Editing a minibinder against a PadR family regulator

The target is a PadR family transcriptional regulator from Salinirubellus salinus.

Target sequence: MHNLSSFQRDLLITVAGMGPISGTEIKDHIEERWGEEVNHSRLYPNLEDLAMMNLIRINKNTGGRHNHYSVMPMGERNITSYREWESNHLDEEEDAEREENDEIE

Starting binder sequence: SKNLSKKERKEKRKEALDYLKVRKENASKAISKYKKLLASKDGSAEHKRLIEKYKKLVAQHKKDHPEVWKALQ

Computed backbone of the complex, before any changes:
Amino acid sequence: MHNLSSFQRDLLITVAGMGPISGTEIKDHIEERWGEEVNHSRLYPNLEDLAMMNLIRINKNTGGRHNHYSVMPMGERNITSYREWESNHLDEEEDAEREENDEIE
Amino acid sequence: SKNLSKKERKEKRKEALDYLKVRKENASKAISKYKKLLASKDGSAEHKRLIEKYKKLVAQHKKDHPEVWKALQ
């Protein structure tokens, strides 16, 4: 199980939702979301880490100089697992209990 | 699934082989990073943190993808 920083999780979700996507496109999206600049020395080492964790892949562009990033199956499962954890603690568990209580009341 | 056409089965097999290739590449990069860190004589706290990080990463590859691990021996 890989422990992701908040920044890494946002990168992973961005790649999964928008991929295949270039580094500059990822940078623009993340800067908009975070409301601050994201420099190359933060962005690209974290993308490399996600690839070495087998959560994303780096595709060389045949006709260009820019790498493109896309999600790996393990990355999809990591996202799904995290979303299920959120639902169990924030939405799904509470909704089930509330529905039962409403029926009683 | 048994409802897949011959063309669809070939595409699924090709995709699975491509994912296996990528898993091998990702694991090889992690192993290479770990070996380079172990060979370095940098005793800083950051260096020690990176060694532990890549040690865990390599161990996870062995656990999650044993067939990939065997192929890289």

All structures and effects on binding described here are computed predictions, not laboratory measurements.

Step 1. Binder V22, in helix 1, rests against target R57 and M72. Should we expect V22I to leave binding intact, or change it?

Prediction: Change it, for the better. I22 touches the same pair, and its extra carbon probably fills the space more fully. Binder D18 loses its salt bridge to target R57, but V22I is carried forward.

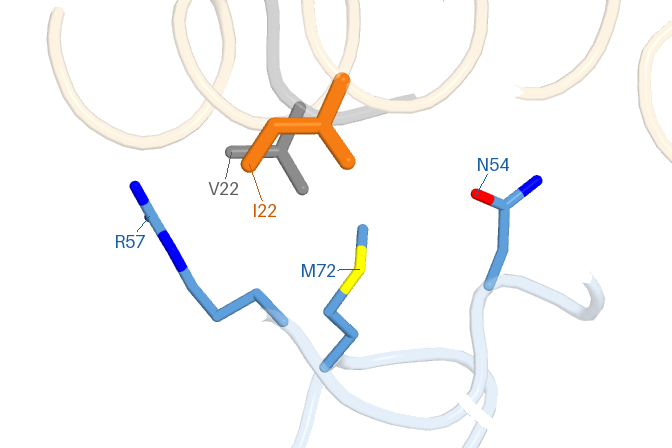
V22I beside target N54, R57 and M72, with the old side chain gray, the new one orange and target residues blue. Throughout, dashed lines are the polar contacts of just the one model drawn; the text goes by what most predictions agree on, which may be fewer bonds.

Step 2. Binder Y19, in helix 1, lies against target M72 and P73, while binder H61, in helix 2, hydrogen-bonds to the backbone of target M52. Is Y19N with H61L an upgrade or a downgrade?

Prediction: A large downgrade, so neither edit is kept. N19 touches only target M72, and L61 merely grazes target M52 and N54. The lost hydrogen bond may matter, though this step cannot separate the edits.

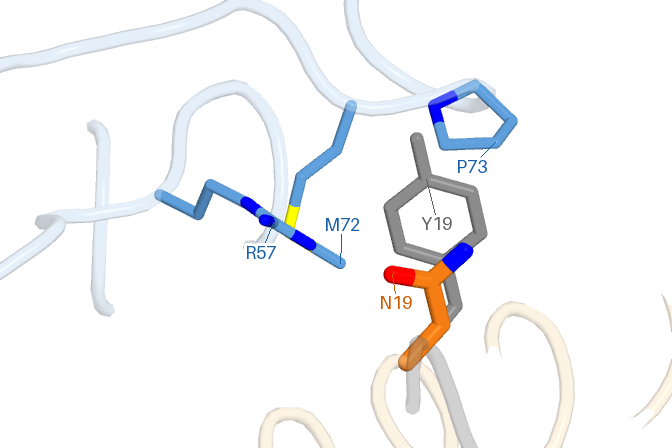
Y19N with target R57, M72 and P73.

Step 3. In helix 1, binder I22 contacts target R57 and M72, and binder R23 contacts target N54. What is the binding consequence of I22V with R23G?

Prediction: Reduced binding, and both edits are dropped. V22 keeps the same partners, but G23 hardly reaches the target, and binder H61 loses its hydrogen bond. Undoing step 1 probably costs something, and glycine may also loosen the helix.

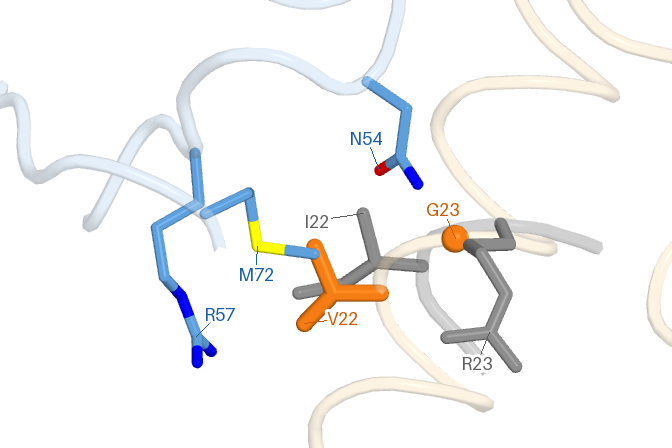
I22V and R23G with target N54, R57 and M72.

Step 4. Binder H61 hydrogen-bonds to the backbone of target M52. Does H61L alone help or impair binding?

Prediction: Binding is severely impaired, so H61 stays. Leucine only brushes target M52, M53 and N54. Its side chain cannot form hydrogen bonds, and it probably fits this polar spot less well than the histidine ring.

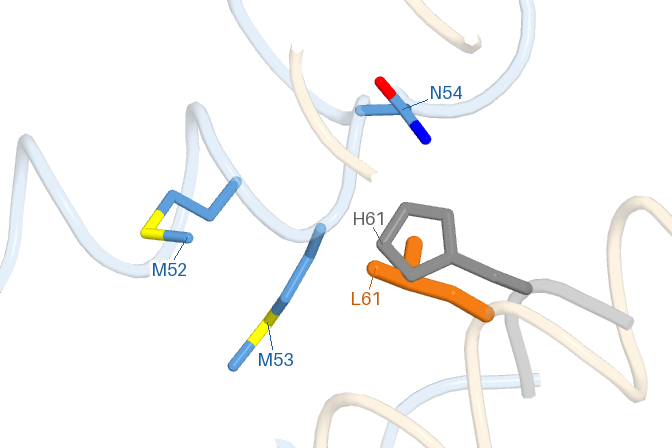
H61L with target M52, M53 and N54.

Step 5. Binder N26, in helix 1, hydrogen-bonds to target N54 and the backbone of target A51. Binder N26, K29 and, faintly, A30 touch target M52, while binder Q60, in helix 2, meets target H2. Where does a variant with N26S, K29M, A30F and Q60W stand against the best design so far?

Prediction: Far behind, and it is set aside. No reliable bound arrangement emerges. Serine may be too short for the hydrogen bonds, or the aromatic rings too bulky, but no single edit can be blamed.

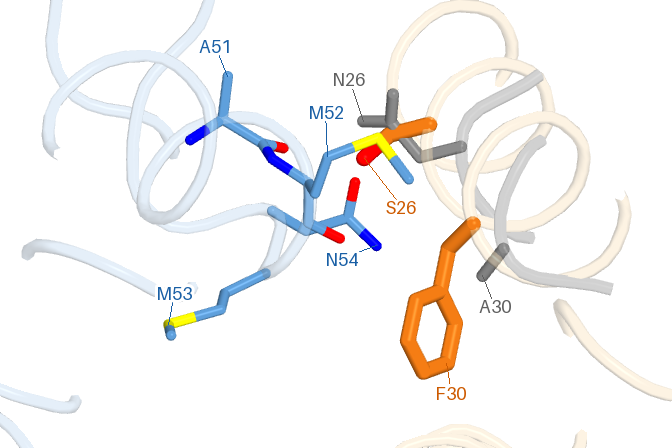
N26S and A30F overlaid on the earlier design's pose, with target A51, M52, M53 and N54.

Step 6. Binder Y19 contacts target M72 and P73, binder R23 meets target N54, and binder L57, in helix 2, leans on target M52 and M53. In a binder loop, H65 hydrogen-bonds to target N54 and touches target M74. What is the expected outcome of Y19N, R23E, L57T and H65Y?

Prediction: Probably improved binding, and all four edits are carried forward. N19 keeps both partners, E23 adds a hydrogen bond from its backbone to target N54, T57 meets target H2 and M53, and Y65 only skims target N54. Binder Y54 also gains a hydrogen bond to target D49. The new polar contacts may explain the gain, but the credit belongs to the group.

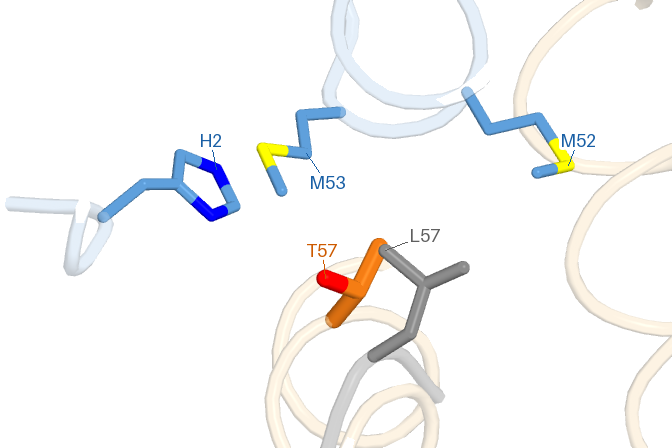
L57T with target H2, M52 and M53.

Step 7. Binder H61 now rests against target M53 and N54 while bonding to the backbone of target M52. Should we expect H61L to leave binding intact here, or change it?

Prediction: Change it, much for the worse, so the edit is dropped. The binder can no longer be placed with confidence, suggesting that the newer contacts cannot make up for the histidine.

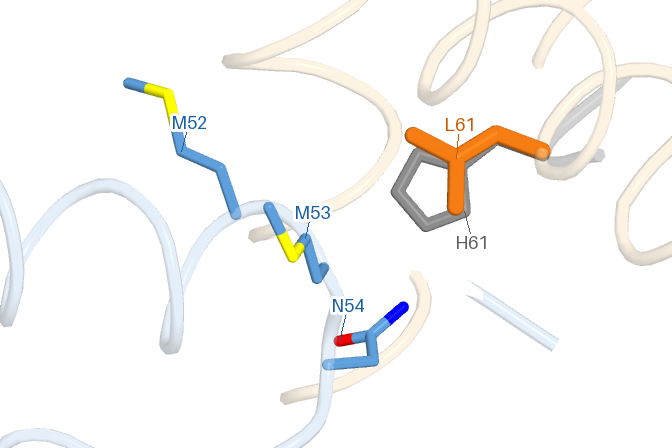
H61L beside target M52, M53 and N54.

Step 8. Binder K29, in helix 1, makes only glancing contact with target M52. For binding, is K29I an upgrade or a downgrade?

Prediction: A downgrade, so K29 stays. Isoleucine settles against target M52, but binder Y54 loses its hydrogen bond to target D49. The branched side chain may gain its contact by disturbing the fit nearby.

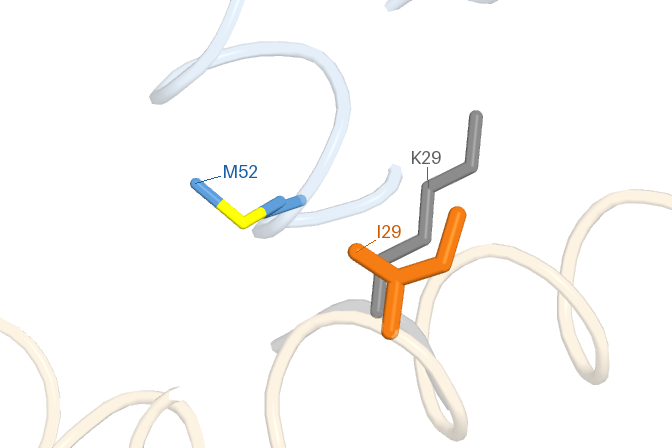
K29I with target M52.

Step 9. Binder T57 touches target H2 and M53, and binder H61 bonds to the backbone of target M52. What is the binding consequence of T57L with H61L?

Prediction: Greatly reduced binding, and neither edit is kept. L57 lies against target M52 and M53, while L61 loses the bond and scarcely meets the target. Given steps 4 and 7, H61L is probably enough to explain this.

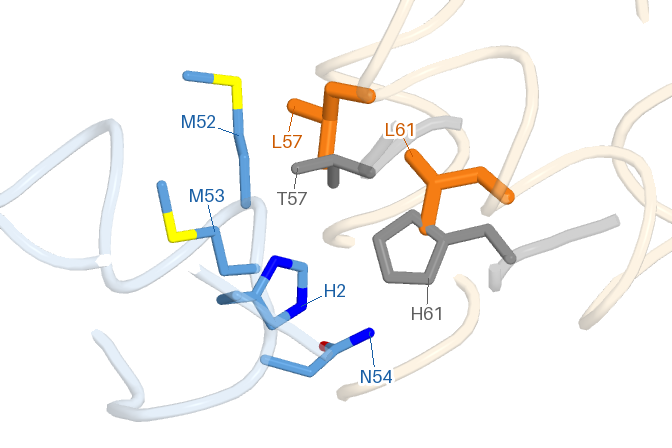
T57L and H61L with target H2, M52, M53 and N54.

Step 10. Along binder helix 1, D18 has no steady partner, E23 engages target N54 and M72, and binder A30 and, faintly, K29 touch target M52. Do D18T, E23A, K29E and A30P together help or impair binding?

Prediction: Binding is severely impaired, and the edits are discarded. No dependable complex is modelled. Proline tends to break helices, making A30P a plausible but unproven cause.

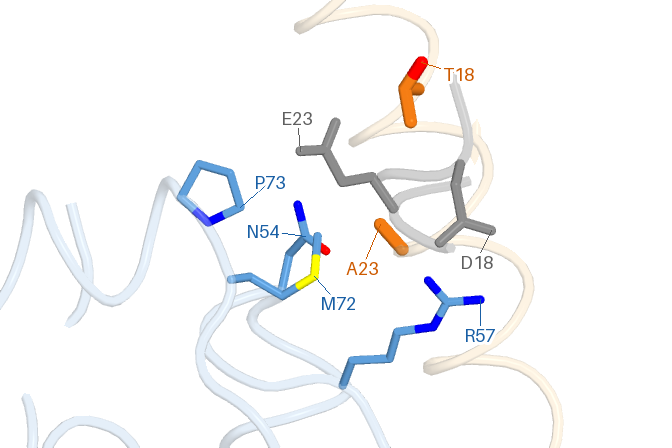
E23A and D18T with target N54, R57, M72 and P73.

Step 11. Binder E23 touches target M72 and bonds through its own backbone to target N54, which binder Y65 only grazes. Where does E23T with Y65H stand against the best design so far?

Prediction: Ahead, and both edits are carried forward. T23 hydrogen-bonds to target N54 and rests against it, while the restored H65 lightly touches target N54 and M74. Binder K29, Q60 and D64 regain contact with target M52, H2 and M74, respectively. Threonine's short, polar side chain may suit target N54, though its effect is not isolated.

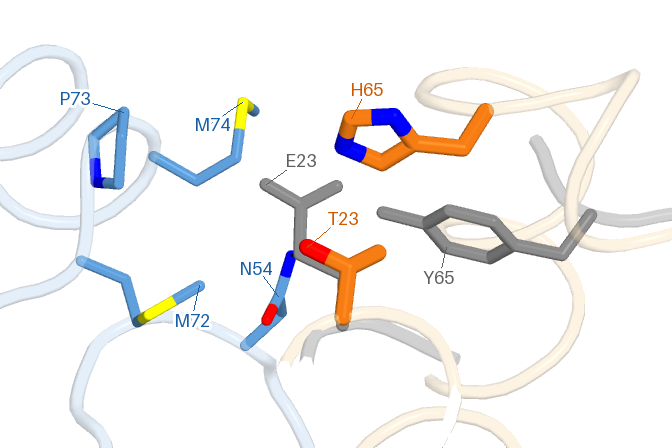
E23T and Y65H with target N54, M72, P73 and M74.

Step 12. Binder Q60 lies against target H2. What is the expected outcome of Q60K?

Prediction: Probably unchanged binding, so Q60 stays. Lysine reaches target M1 as well as H2, but this end of the target chain may be too mobile to reward added contact.

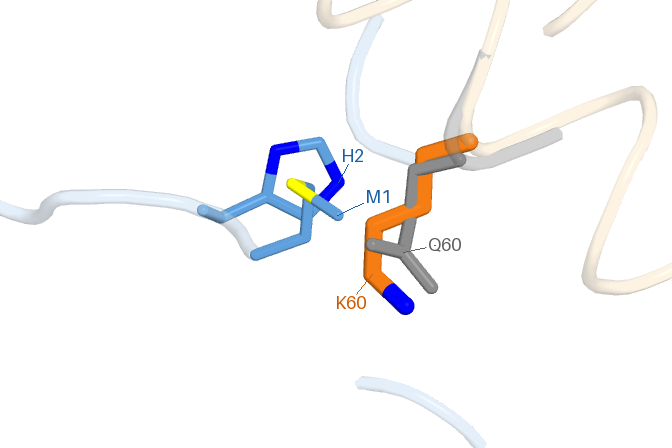
Q60K with target M1 and H2.

Step 13. Binder A30, T57 and Q60 touch target M52, M53 and H2, respectively, and binder K53, in helix 2, forms a salt bridge with target D49. Should we expect A30Y, K53R, T57F and Q60L to leave binding intact, or change it?

Prediction: Change it, much for the worse, and none is kept. The binder's placement is too uncertain to read contacts. Aromatic rings replacing small side chains may crowd the target's methionines.

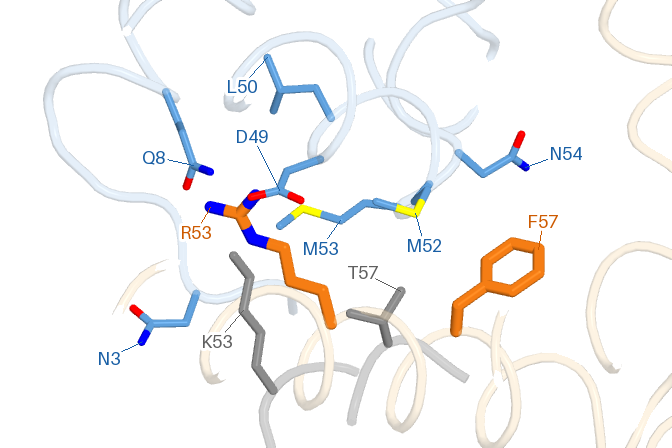
T57F and K53R overlaid on the earlier design's pose, with target residues including D49, M52 and M53.

Step 14. Binder I22 contacts target R57 and M72, while binder T23, A30 and K53 engage target N54, M52 and D49, respectively. Is the combination of I22D, T23I, A30T and K53R an upgrade or a downgrade?

Prediction: A large downgrade, and it is discarded. No trustworthy pose results. Possible causes include placing a charge against target M72 and removing the hydroxyl of binder T23.

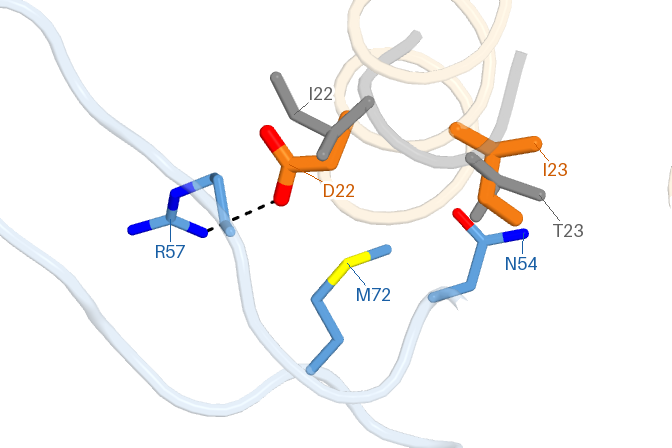
I22D and T23I with target N54, R57 and M72.

Step 15. Binder Q60 still touches target H2. What is the binding consequence of Q60E?

Prediction: Essentially unaltered binding, so Q60 stays. Glutamate contacts target M1 and H2, as lysine does. Opposite charges fare alike, suggesting that charge matters little here.

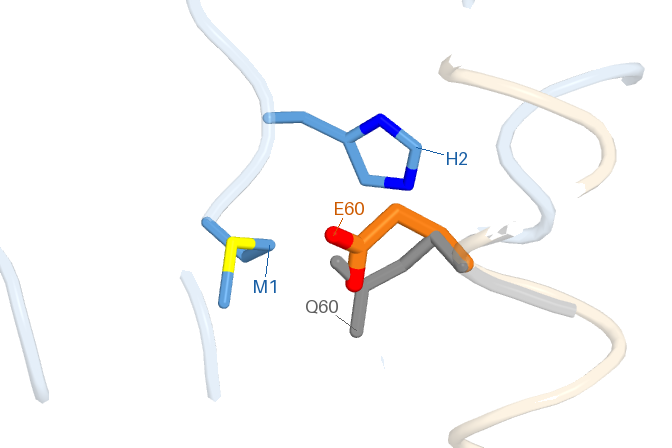
Q60E with target M1 and H2.

Step 16. Binder N26 now hydrogen-bonds to target N54 and the backbones of target A51 and I56, while binder T57 touches target M53. Does N26W with T57Q help or impair binding?

Prediction: Binding is severely impaired, and both edits are dropped. The binder has no well-defined position. Bulky tryptophan probably cannot reproduce asparagine's hydrogen bonds, although T57Q may contribute.

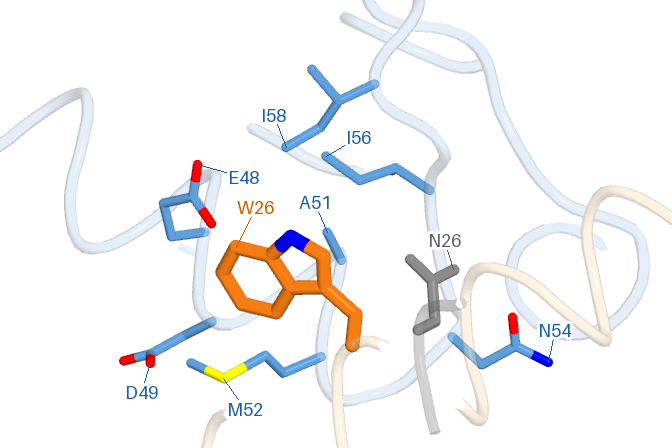
N26W overlaid on the earlier design's pose, with target residues including A51, N54 and I56.

Step 17. Binder D18 forms a salt bridge with target R57, binder N19 touches target P73, and binder N26 and H61 both bond to the target backbone. Where does a variant with D18Y, N19V, N26W and H61V stand against the best design so far?

Prediction: Far behind, and it is set aside. The complex is too uncertain to interpret, but replacing both backbone-binding side chains is a likely cause.

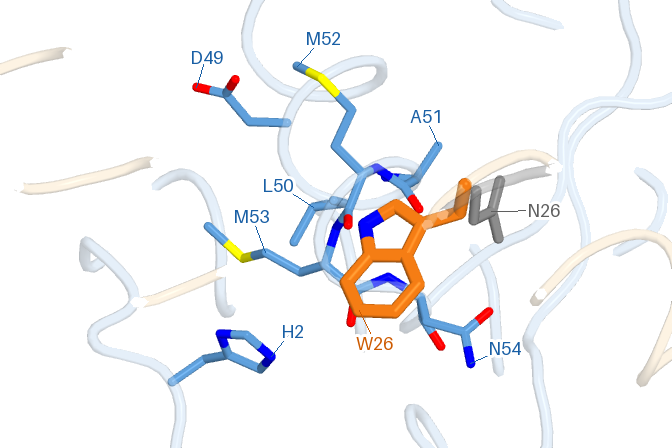
N26W overlaid on the earlier design's pose, with target residues including A51, M52 and N54.

Step 18. Binder K53 pairs with the negative charge of target D49, and binder H61 bonds to the backbone of target M52. What is the expected outcome of K53Q with H61K?

Prediction: Probably much diminished binding, so neither edit is kept. Q53 trades the salt bridge for hydrogen bonds to target Q8 and the backbone of target N3. K61 keeps the backbone bond and adds one to target N54. Elsewhere, binder D18 loses its salt bridge, binder T23 loses its hydrogen bond, and binder K29 nears the like-charged target K60. Poorer charge pairing may be responsible, or histidine's shape may matter alongside its bond.

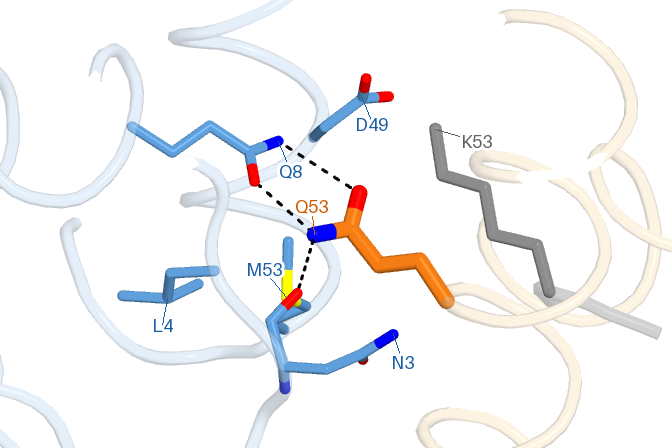
K53Q with target N3, L4, Q8, D49 and M53.

Step 19. Binder N19 rests against target P73. Should we expect N19Y to leave binding intact, or change it?

Prediction: Leave it about intact, so N19 stays. Tyrosine touches target M72 as well as P73 without clear benefit, suggesting that this position does not need a ring.

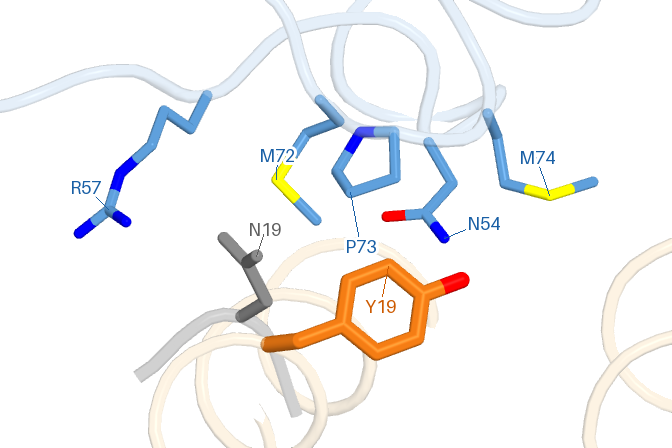
N19Y with target N54, R57, M72, P73 and M74.

The best design overall comes from step 11. It differs from the start by Y19N, V22I, R23T and L57T, and is predicted to bind far better, with a confidently modelled interface.

Final binder sequence: SKNLSKKERKEKRKEALDNLKITKENASKAISKYKKLLASKDGSAEHKRLIEKYKKTVAQHKKDHPEVWKALQ

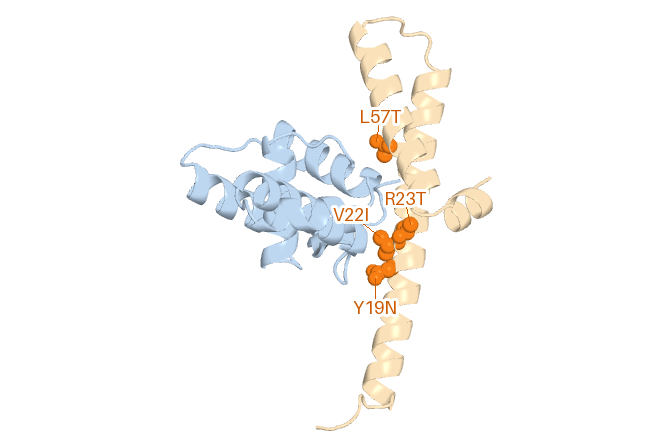
The final complex, with the target pale blue, the binder pale orange and side chains that differ from the start as orange spheres.

The predictions favor a binder that hydrogen-bonds to the target's stretch from A51 to I56. Histidine at binder position 61 has the clearest support. Asparagine at 26 and threonine at 23 complete the network around target N54, though these positions change only alongside others.

Around that core, the favored binder has isoleucine at 22 against target R57 and M72, and small side chains at 30 and 57 beside target M52 and M53. It keeps D18 opposite target R57, and binder K53 and Y54 opposite target D49. Binder position 19 accepts asparagine or tyrosine, and 60 accepts glutamine, lysine or glutamate.

The predictions disfavor leucine at binder position 61 and isoleucine at 29. With less certainty, because the edits come in groups, they also argue against aromatic bulk at 26, 30 or 57, aspartate at 22, glycine or proline within helix 1, and losing the positive charge at 53.